The target was a site-specific integrase from Bacillales.

Target sequence: MRTEDIPRFLKASYQYNYIYYIFFKTLINTGIRKGEAAALQWSDIDFKEQTINITKTLDFTTKDAEELFGDTKTFSSRRTIMIPAPLAKDLLNHKKWQNENKLVLQESYKHDLDLVFTRTDGNFLPKSTLFNAFSRILKKVNISSLDIHSLRHTHAVLLLESGANLKYIQERLGHKSIEMTSNVYSHISDKINKDSISEFEKYMSNVLE

Starting minibinder sequence: GLSNDELIELLMEEAEKMQKEAYKDDDNLEAHERTFEWIMERLKNALKASKNEKEFNKKAIKYLIFYKILLQ

In silico complex, binder last:
Amino acid sequence: MRTEDIPRFLKASYQYNYIYYIFFKTLINTGIRKGEAAALQWSDIDFKEQTINITKTLDFTTKDAEELFGDTKTFSSRRTIMIPAPLAKDLLNHKKWQNENKLVLQESYKHDLDLVFTRTDGNFLPKSTLFNAFSRILKKVNISSLDIHSLRHTHAVLLLESGANLKYIQERLGHKSIEMTSNVYSHISDKINKDSISEFEKYMSNVLE
Amino acid sequence: GLSNDELIELLMEEAEKMQKEAYKDDDNLEAHERTFEWIMERLKNALKASKNEKEFNKKAIKYLIFYKILLQ
Repeated sequence: MRTEDIPRFLKASYQYNYIYYIFFKTLINTGIRKGEAAALQWSDIDFKEQTINITKTLDFTTKDAEELFGDTKTFSSRRTIMIPAPLAKDLLNHKKWQNENKLVLQESYKHDLDLVFTRTDGNFLPKSTLFNAFSRILKKVNISSLDIHSLRHTHAVLLLESGANLKYIQERLGHKSIEMTSNVYSHISDKINKDSISEFEKYMSNVLE
Repeated sequence: GLSNDELIELLMEEAEKMQKEAYKDDDNLEAHERTFEWIMERLKNALKASKNEKEFNKKAIKYLIFYKILLQ
């Protein structure tokens, strides 16, 4: 999503439905995958430290709540990320709203999931529901059709433009070390070798840290 | 050696190959292409705005690695 479109997208999301607003705002502010966000439980959020612990993803293909989470033993993108204070405040207010719903609905509420992002009754948000909400909001504000995953790309570009180093971006997105074998990398490396070995050492120090 | 403009073209071509491979089986190809075009526009403009060849070379490596990170 283009940076200039973010404010009106978030405003329209808030006016459409707060549950989708807080979900999309979370994706924009954290860069996590939609399945990672959909799998978040309240025990994954530390409001004191303003962190989210990413340990699992939601299996949108299951109809069984007991099989809702993917294989957590093989999840390779485990990470803890800091979140902005405004997002932490919004998530806390969302938690208070859910607690009110738990009291109103009692046994009709899906207490055992303890998900951050839910329907009013505490059940998980279906993939089609997220897609439909996203598409409707984009159409309302005249933004060309985008995939929800583009919000993660938006977050990554904002980090890059703010001066974040590649290692921080990589760790925040939950990716492993990168090996470069491209011909483009070889051409650039040749240019660097002509300039100075000390500059190459400084550059590699930044890439590897 | 290649000129800065030639390196920008090679970087954009490599990024396009990575993007097409990453999304070759995806149902929403047009949306991914829109995101690709937006990201490439920003990276290309930043490379062209480089003050000197040292800054250009650092950005070019950084942006190639960045885009590969983004597609994992």

All structures and mutation effects described here were predicted by computation, and none was measured in an experiment.

## Design 1: position 35

The first mutation changed threonine 35 to histidine in the binder's second helix, where the threonine lay against target His153. The design scored about level with the starting sequence, which remained the baseline.

The histidine kept that contact, reached target Ser150 and hydrogen-bonded to the backbone of target Met1. Binder Trp38, however, lost touch with target Thr154, so gains and losses may have cancelled.

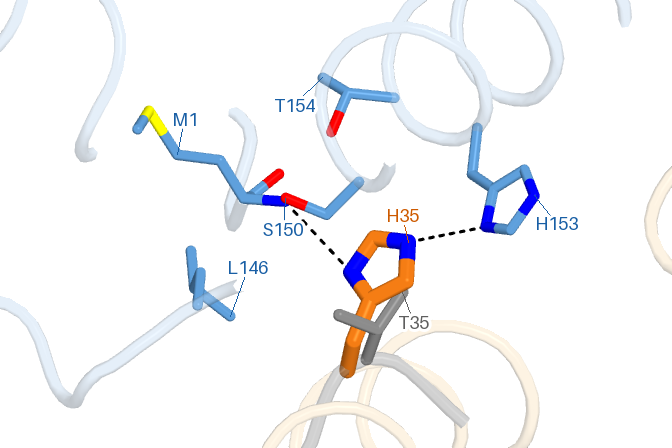
Threonine 35 to histidine, with the old side chain in gray, the new one in orange and target residues, including Met1, Ser150 and His153, in blue. The close-ups each come from a single predicted structure, whose polar contacts are dashed; a bond that most other predictions lack is treated as absent in the text.

## Design 2: position 57

In the binder's third helix, asparagine 57 was mutated to aspartate. The asparagine had hydrogen-bonded to target Lys191 and Asp195 and touched Ile192. This design scored above the baseline and replaced it.

The aspartate formed a salt bridge with target Lys191 and rested against Ile188 and Ile192. Pairing opposite charges probably outweighed the repulsion from nearby target Asp195.

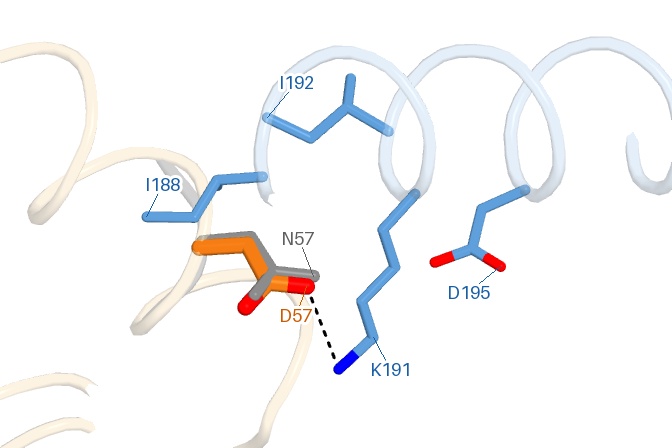
Asparagine 57 to aspartate, with target Ile188, Lys191, Ile192 and Asp195.

## Design 3: positions 23, 68 and 70

Three binder mutations came together: tyrosine 23 to phenylalanine, lysine 68 to leucine and leucine 70 to alanine. The tyrosine, in the first helix, had hydrogen-bonded to target His153, which Leu70 of the binder also touched. The lysine had lain along target Ile178 and Met180.

The result scored far below the baseline and was discarded. No reliable binding arrangement was predicted. Removing both a hydroxyl and hydrophobic bulk around target His153 may have hurt, but no single mutation could be blamed.

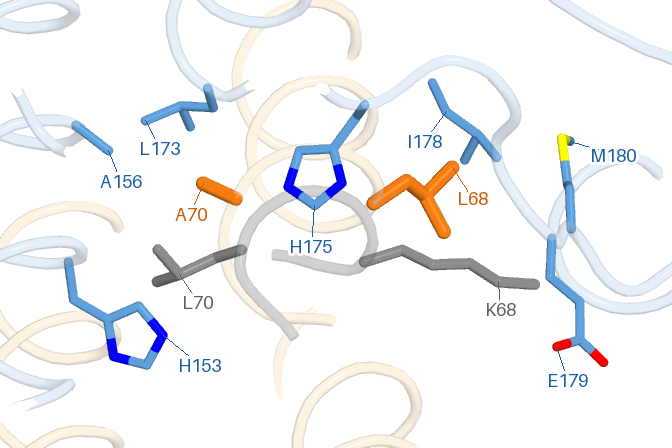
Lysine 68 to leucine and leucine 70 to alanine, with target residues including His153, Ile178 and Met180.

## Design 4: positions 26, 46 and 71

This design changed aspartate 26 to serine in a binder loop, alanine 46 to serine in the second helix and leucine 71 to tyrosine in the third. None of the old residues had consistently touched the target. The combination scored above the baseline, and all three mutations were carried forward.

Of the new residues, only Tyr71 reached the target, settling against its His153. Binder Tyr23 also gained packing against that histidine and a hydrogen bond to target His149. Aromatic rings around the histidine were a plausible source of the gain, although the serines may have contributed.

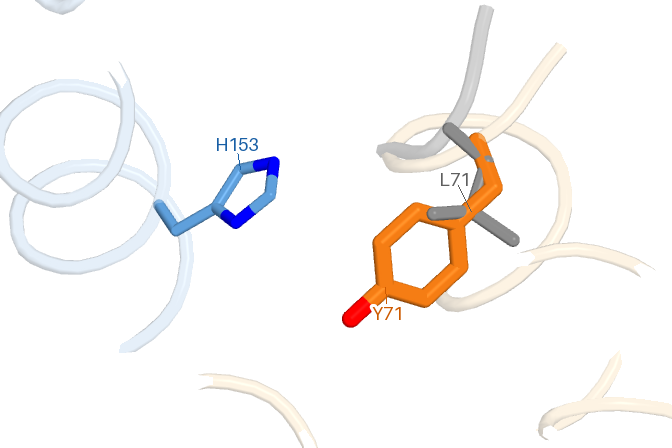
Leucine 71 to tyrosine, beside target His153.

## Design 5: position 62

Binder lysine 62, which leaned on target Leu160 and Leu166 from the third helix, was mutated to methionine. The design scored on a par with the baseline and was not kept.

Methionine touched the same leucines, suggesting that the hydrocarbon stem of lysine already supplied what this patch needed.

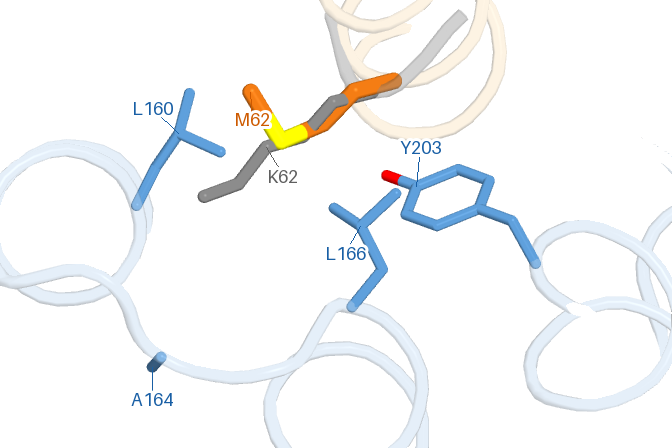
Lysine 62 to methionine, with target residues including Leu160 and Leu166.

## Design 6: position 66

Next, binder phenylalanine 66 was changed to glutamate. Its ring had extended from the third helix into a hydrophobic patch formed by target Ala156, Val157, Leu160, Leu166 and Ile169. Scoring far below the baseline, the design was dropped.

The binder could no longer be placed on the target with confidence. Burying a carboxylate among nonpolar side chains is costly, and that penalty probably compounded the loss of the ring.

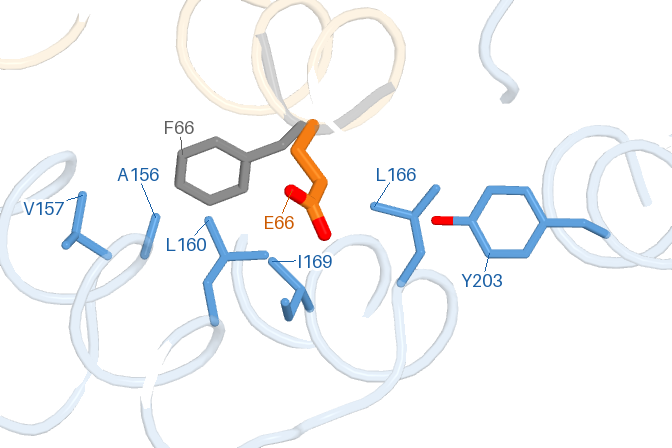
Phenylalanine 66 to glutamate, with target residues including Val157, Leu160 and Ile169.

## Design 7: positions 26, 40 and 64

The binder mutations were serine 26 to glycine, methionine 40 to tryptophan and leucine 64 to glutamate. Only the leucine, in the third helix, had made steady contact, with target Val184 and Tyr185. The design scored about the same as the baseline, which stayed in place.

The glutamate hydrogen-bonded to target Ser182 and the backbone of Asn183 and Val184, which may explain why a charge was tolerated here. Meanwhile, binder Tyr23 lost its hydrogen bonds to target His149 and His153, possibly offsetting any gain.

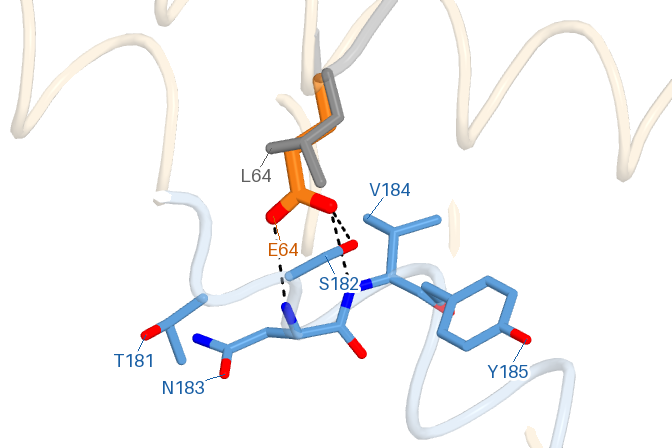
Leucine 64 to glutamate, with target Thr181 through Tyr185.

## Design 8: positions 60 and 64

This design changed alanine 60 to glycine and leucine 64 to isoleucine in the binder's third helix. The alanine had only grazed target Ile188, while the leucine met target Val184 and Tyr185. The pair scored roughly even with the baseline and was not adopted.

Glycine still skimmed target Ile188, and isoleucine retained Tyr185 but not Val184. Binder Ile61 picked up target Tyr185, so the packing seemed merely redistributed.

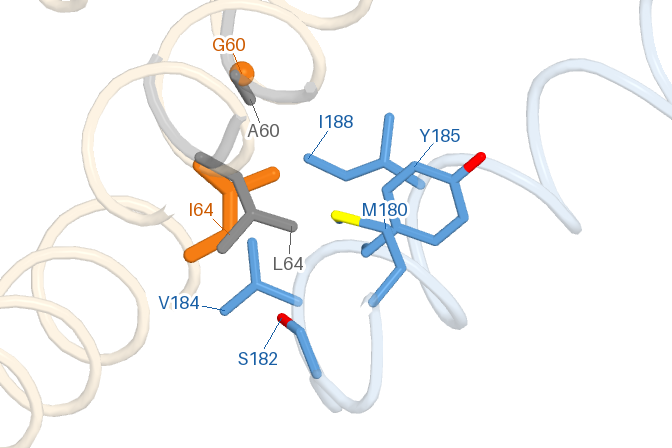
Leucine 64 to isoleucine and alanine 60 to glycine, with target residues including Val184, Tyr185 and Ile188.

## Design 9: position 31

Alanine 31, in the binder's second helix, was mutated to valine. It had rested on Leu146 in a target loop. The design scored below the baseline and was set aside.

Valine touched both Ser145 and Leu146 of the target, but binder Tyr23 lost its hydrogen bond to target His149 and its packing against His153. The bulkier, branched side chain may have nudged the binder away from more useful contacts.

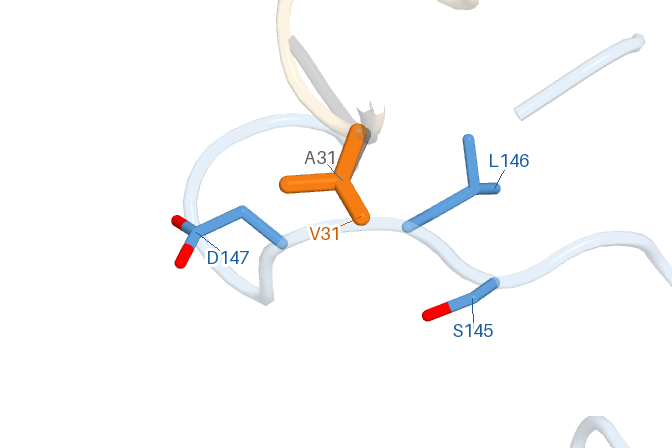
Alanine 31 to valine, with target Ser145, Leu146 and Asp147.

## Design 10: positions 26, 57 and 71

Here the binder mutations were serine 26 to aspartate, aspartate 57 to asparagine and tyrosine 71 to leucine. The serine had no steady partner, the aspartate paired with target Lys191, and the tyrosine lay against target His153. This return to three starting residues scored far below the baseline and was rejected.

Asparagine regained its hydrogen bonds to target Lys191 and Asp195, but the salt bridge was gone, and leucine made no lasting contact. Those losses probably both mattered, consistent with designs 2 and 4.

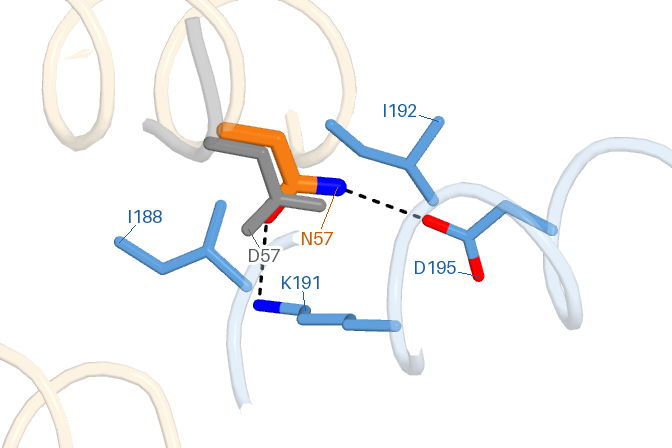
Aspartate 57 to asparagine, with target Ile188, Lys191, Ile192 and Asp195.

## Design 11: positions 31 and 61

Binder alanine 31 was changed to glycine, and isoleucine 61, in the third helix, to leucine. They had touched target Leu146 and Ile188, respectively. The design scored above the baseline and took its place.

Leucine spanned target Tyr185, Ile188 and Ile192. Glycine only brushed the target loop, while binder Asn28 gained a hydrogen bond to the backbone of target Leu146. Better hydrophobic fit, a closer approach to the loop or both could have helped, as neither mutation was tested alone.

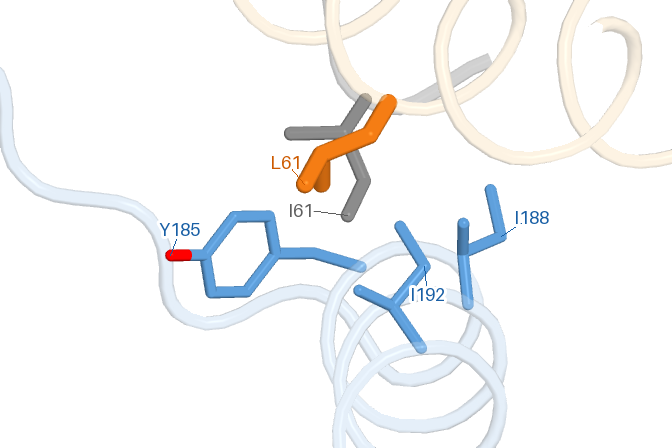
Isoleucine 61 to leucine, with target Tyr185, Ile188 and Ile192.

## Design 12: positions 34, 68 and 72

This design changed binder arginine 34 to leucine, lysine 68 to isoleucine and the terminal glutamine 72 to tyrosine. On the target, the arginine had touched Ser144 and hydrogen-bonded to the Ser145 backbone, the lysine had lain along Ile178 and Met180, and the glutamine had bonded to the Ser177 backbone. Together the mutations scored far below the baseline, and none was kept.

Leucine met target Leu146, isoleucine retained only Ile178, and tyrosine scarcely reached His175. Losing hydrogen bonds to the target's loops was a likely cause, though the individual effects could not be separated.

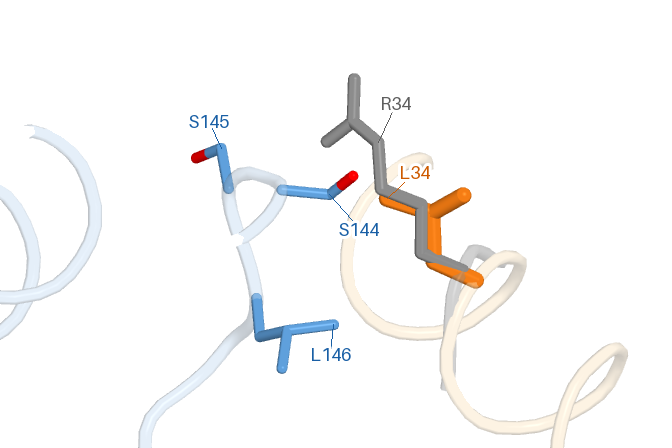
Arginine 34 to leucine, with target Ser144, Ser145 and Leu146.

## Design 13: positions 11 and 66

The binder mutations were leucine 11 to phenylalanine and phenylalanine 66 to proline. The leucine, in the first helix, had lightly touched target Val184, while the phenylalanine filled the patch around target Leu160. The baseline was retained, as this design scored far below it.

No dependable model of the complex emerged. Proline removes the ring and tends to break helices, making it the likelier culprit, but it was not tested separately.

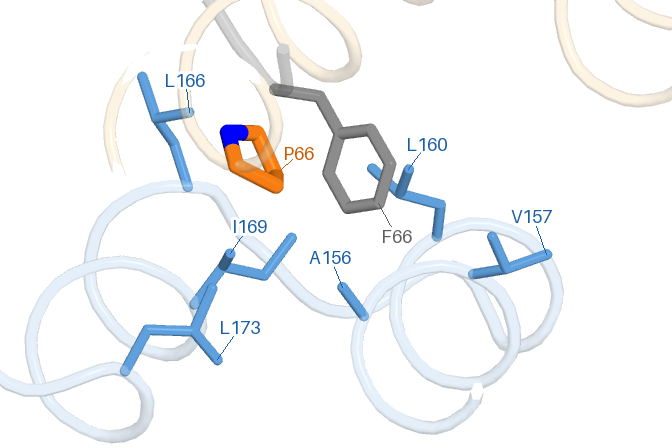
Phenylalanine 66 to proline, with target residues including Val157, Leu160 and Leu166.

## Design 14: positions 28 and 66

Binder asparagine 28 was mutated to leucine, and phenylalanine 66 to tyrosine. The asparagine had bonded from a loop to the backbone of target Leu146, and the phenylalanine occupied the target's hydrophobic patch. The design scored far below the baseline and went no further.

Its placement on the target was uncertain. Even an added hydroxyl may have been too polar or bulky for the patch, although losing the asparagine's hydrogen bond could also have mattered.

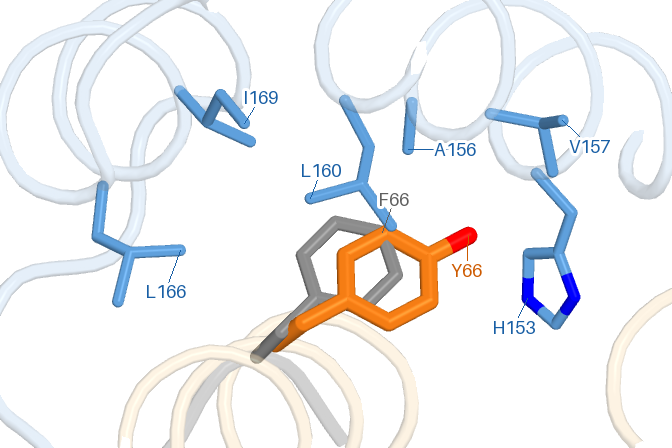
Phenylalanine 66 to tyrosine, with target residues including His153, Leu160 and Ile169.

## Design 15: position 38

In the binder's second helix, tryptophan 38 was changed to glutamate. Its rings had covered target Met1, Arg2, Thr154 and Val157. This mutation scored far below the baseline and was discarded.

Glutamate touched only target Arg2, without forming a salt bridge. A short, charged side chain apparently could not replace the broad surface of tryptophan.

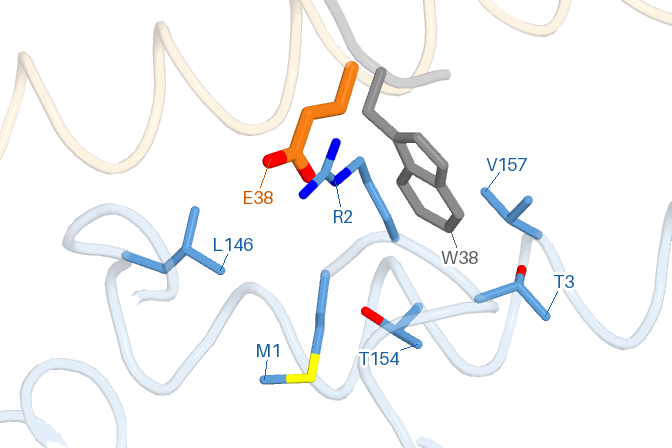
Tryptophan 38 to glutamate, with target residues including Met1, Arg2, Thr154 and Val157.

## What the predictions favored

Design 11 was the best overall and scored far above the start. It carried aspartate 26 to serine, alanine 31 to glycine, alanine 46 to serine, asparagine 57 to aspartate, isoleucine 61 to leucine and leucine 71 to tyrosine.

Final sequence: GLSNDELIELLMEEAEKMQKEAYKDSDNLEGHERTFEWIMERLKNSLKASKNEKEFDKKALKYLIFYKILYQ

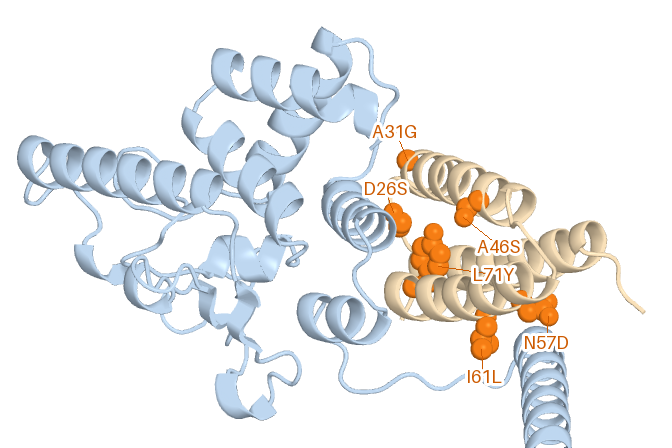
The final complex, with the target in pale blue, the binder in pale orange and side chains that differ from the start as orange spheres.

The predictions favored large aromatic anchors at binder positions 38 and 66: tryptophan over target Thr154 and Val157, and phenylalanine in the patch around target Leu160. They also favored aspartate at binder position 57, opposite target Lys191. With less certainty, because the mutations came in groups, they supported binder Tyr23 and Tyr71 around target His153, binder Leu61 against target Tyr185, Ile188 and Ile192, and polar residues at binder positions 28, 34 and 72 that could hydrogen-bond to the backbone of the target's loops.

Binder positions 62 and 64 tolerated the substitutions tried. For predicted affinity, the changes to avoid were putting a negative charge at either anchor, adding bulk at position 31 and, probably, placing proline or tyrosine at position 66 or trading the loop-binding polar residues for hydrophobic ones.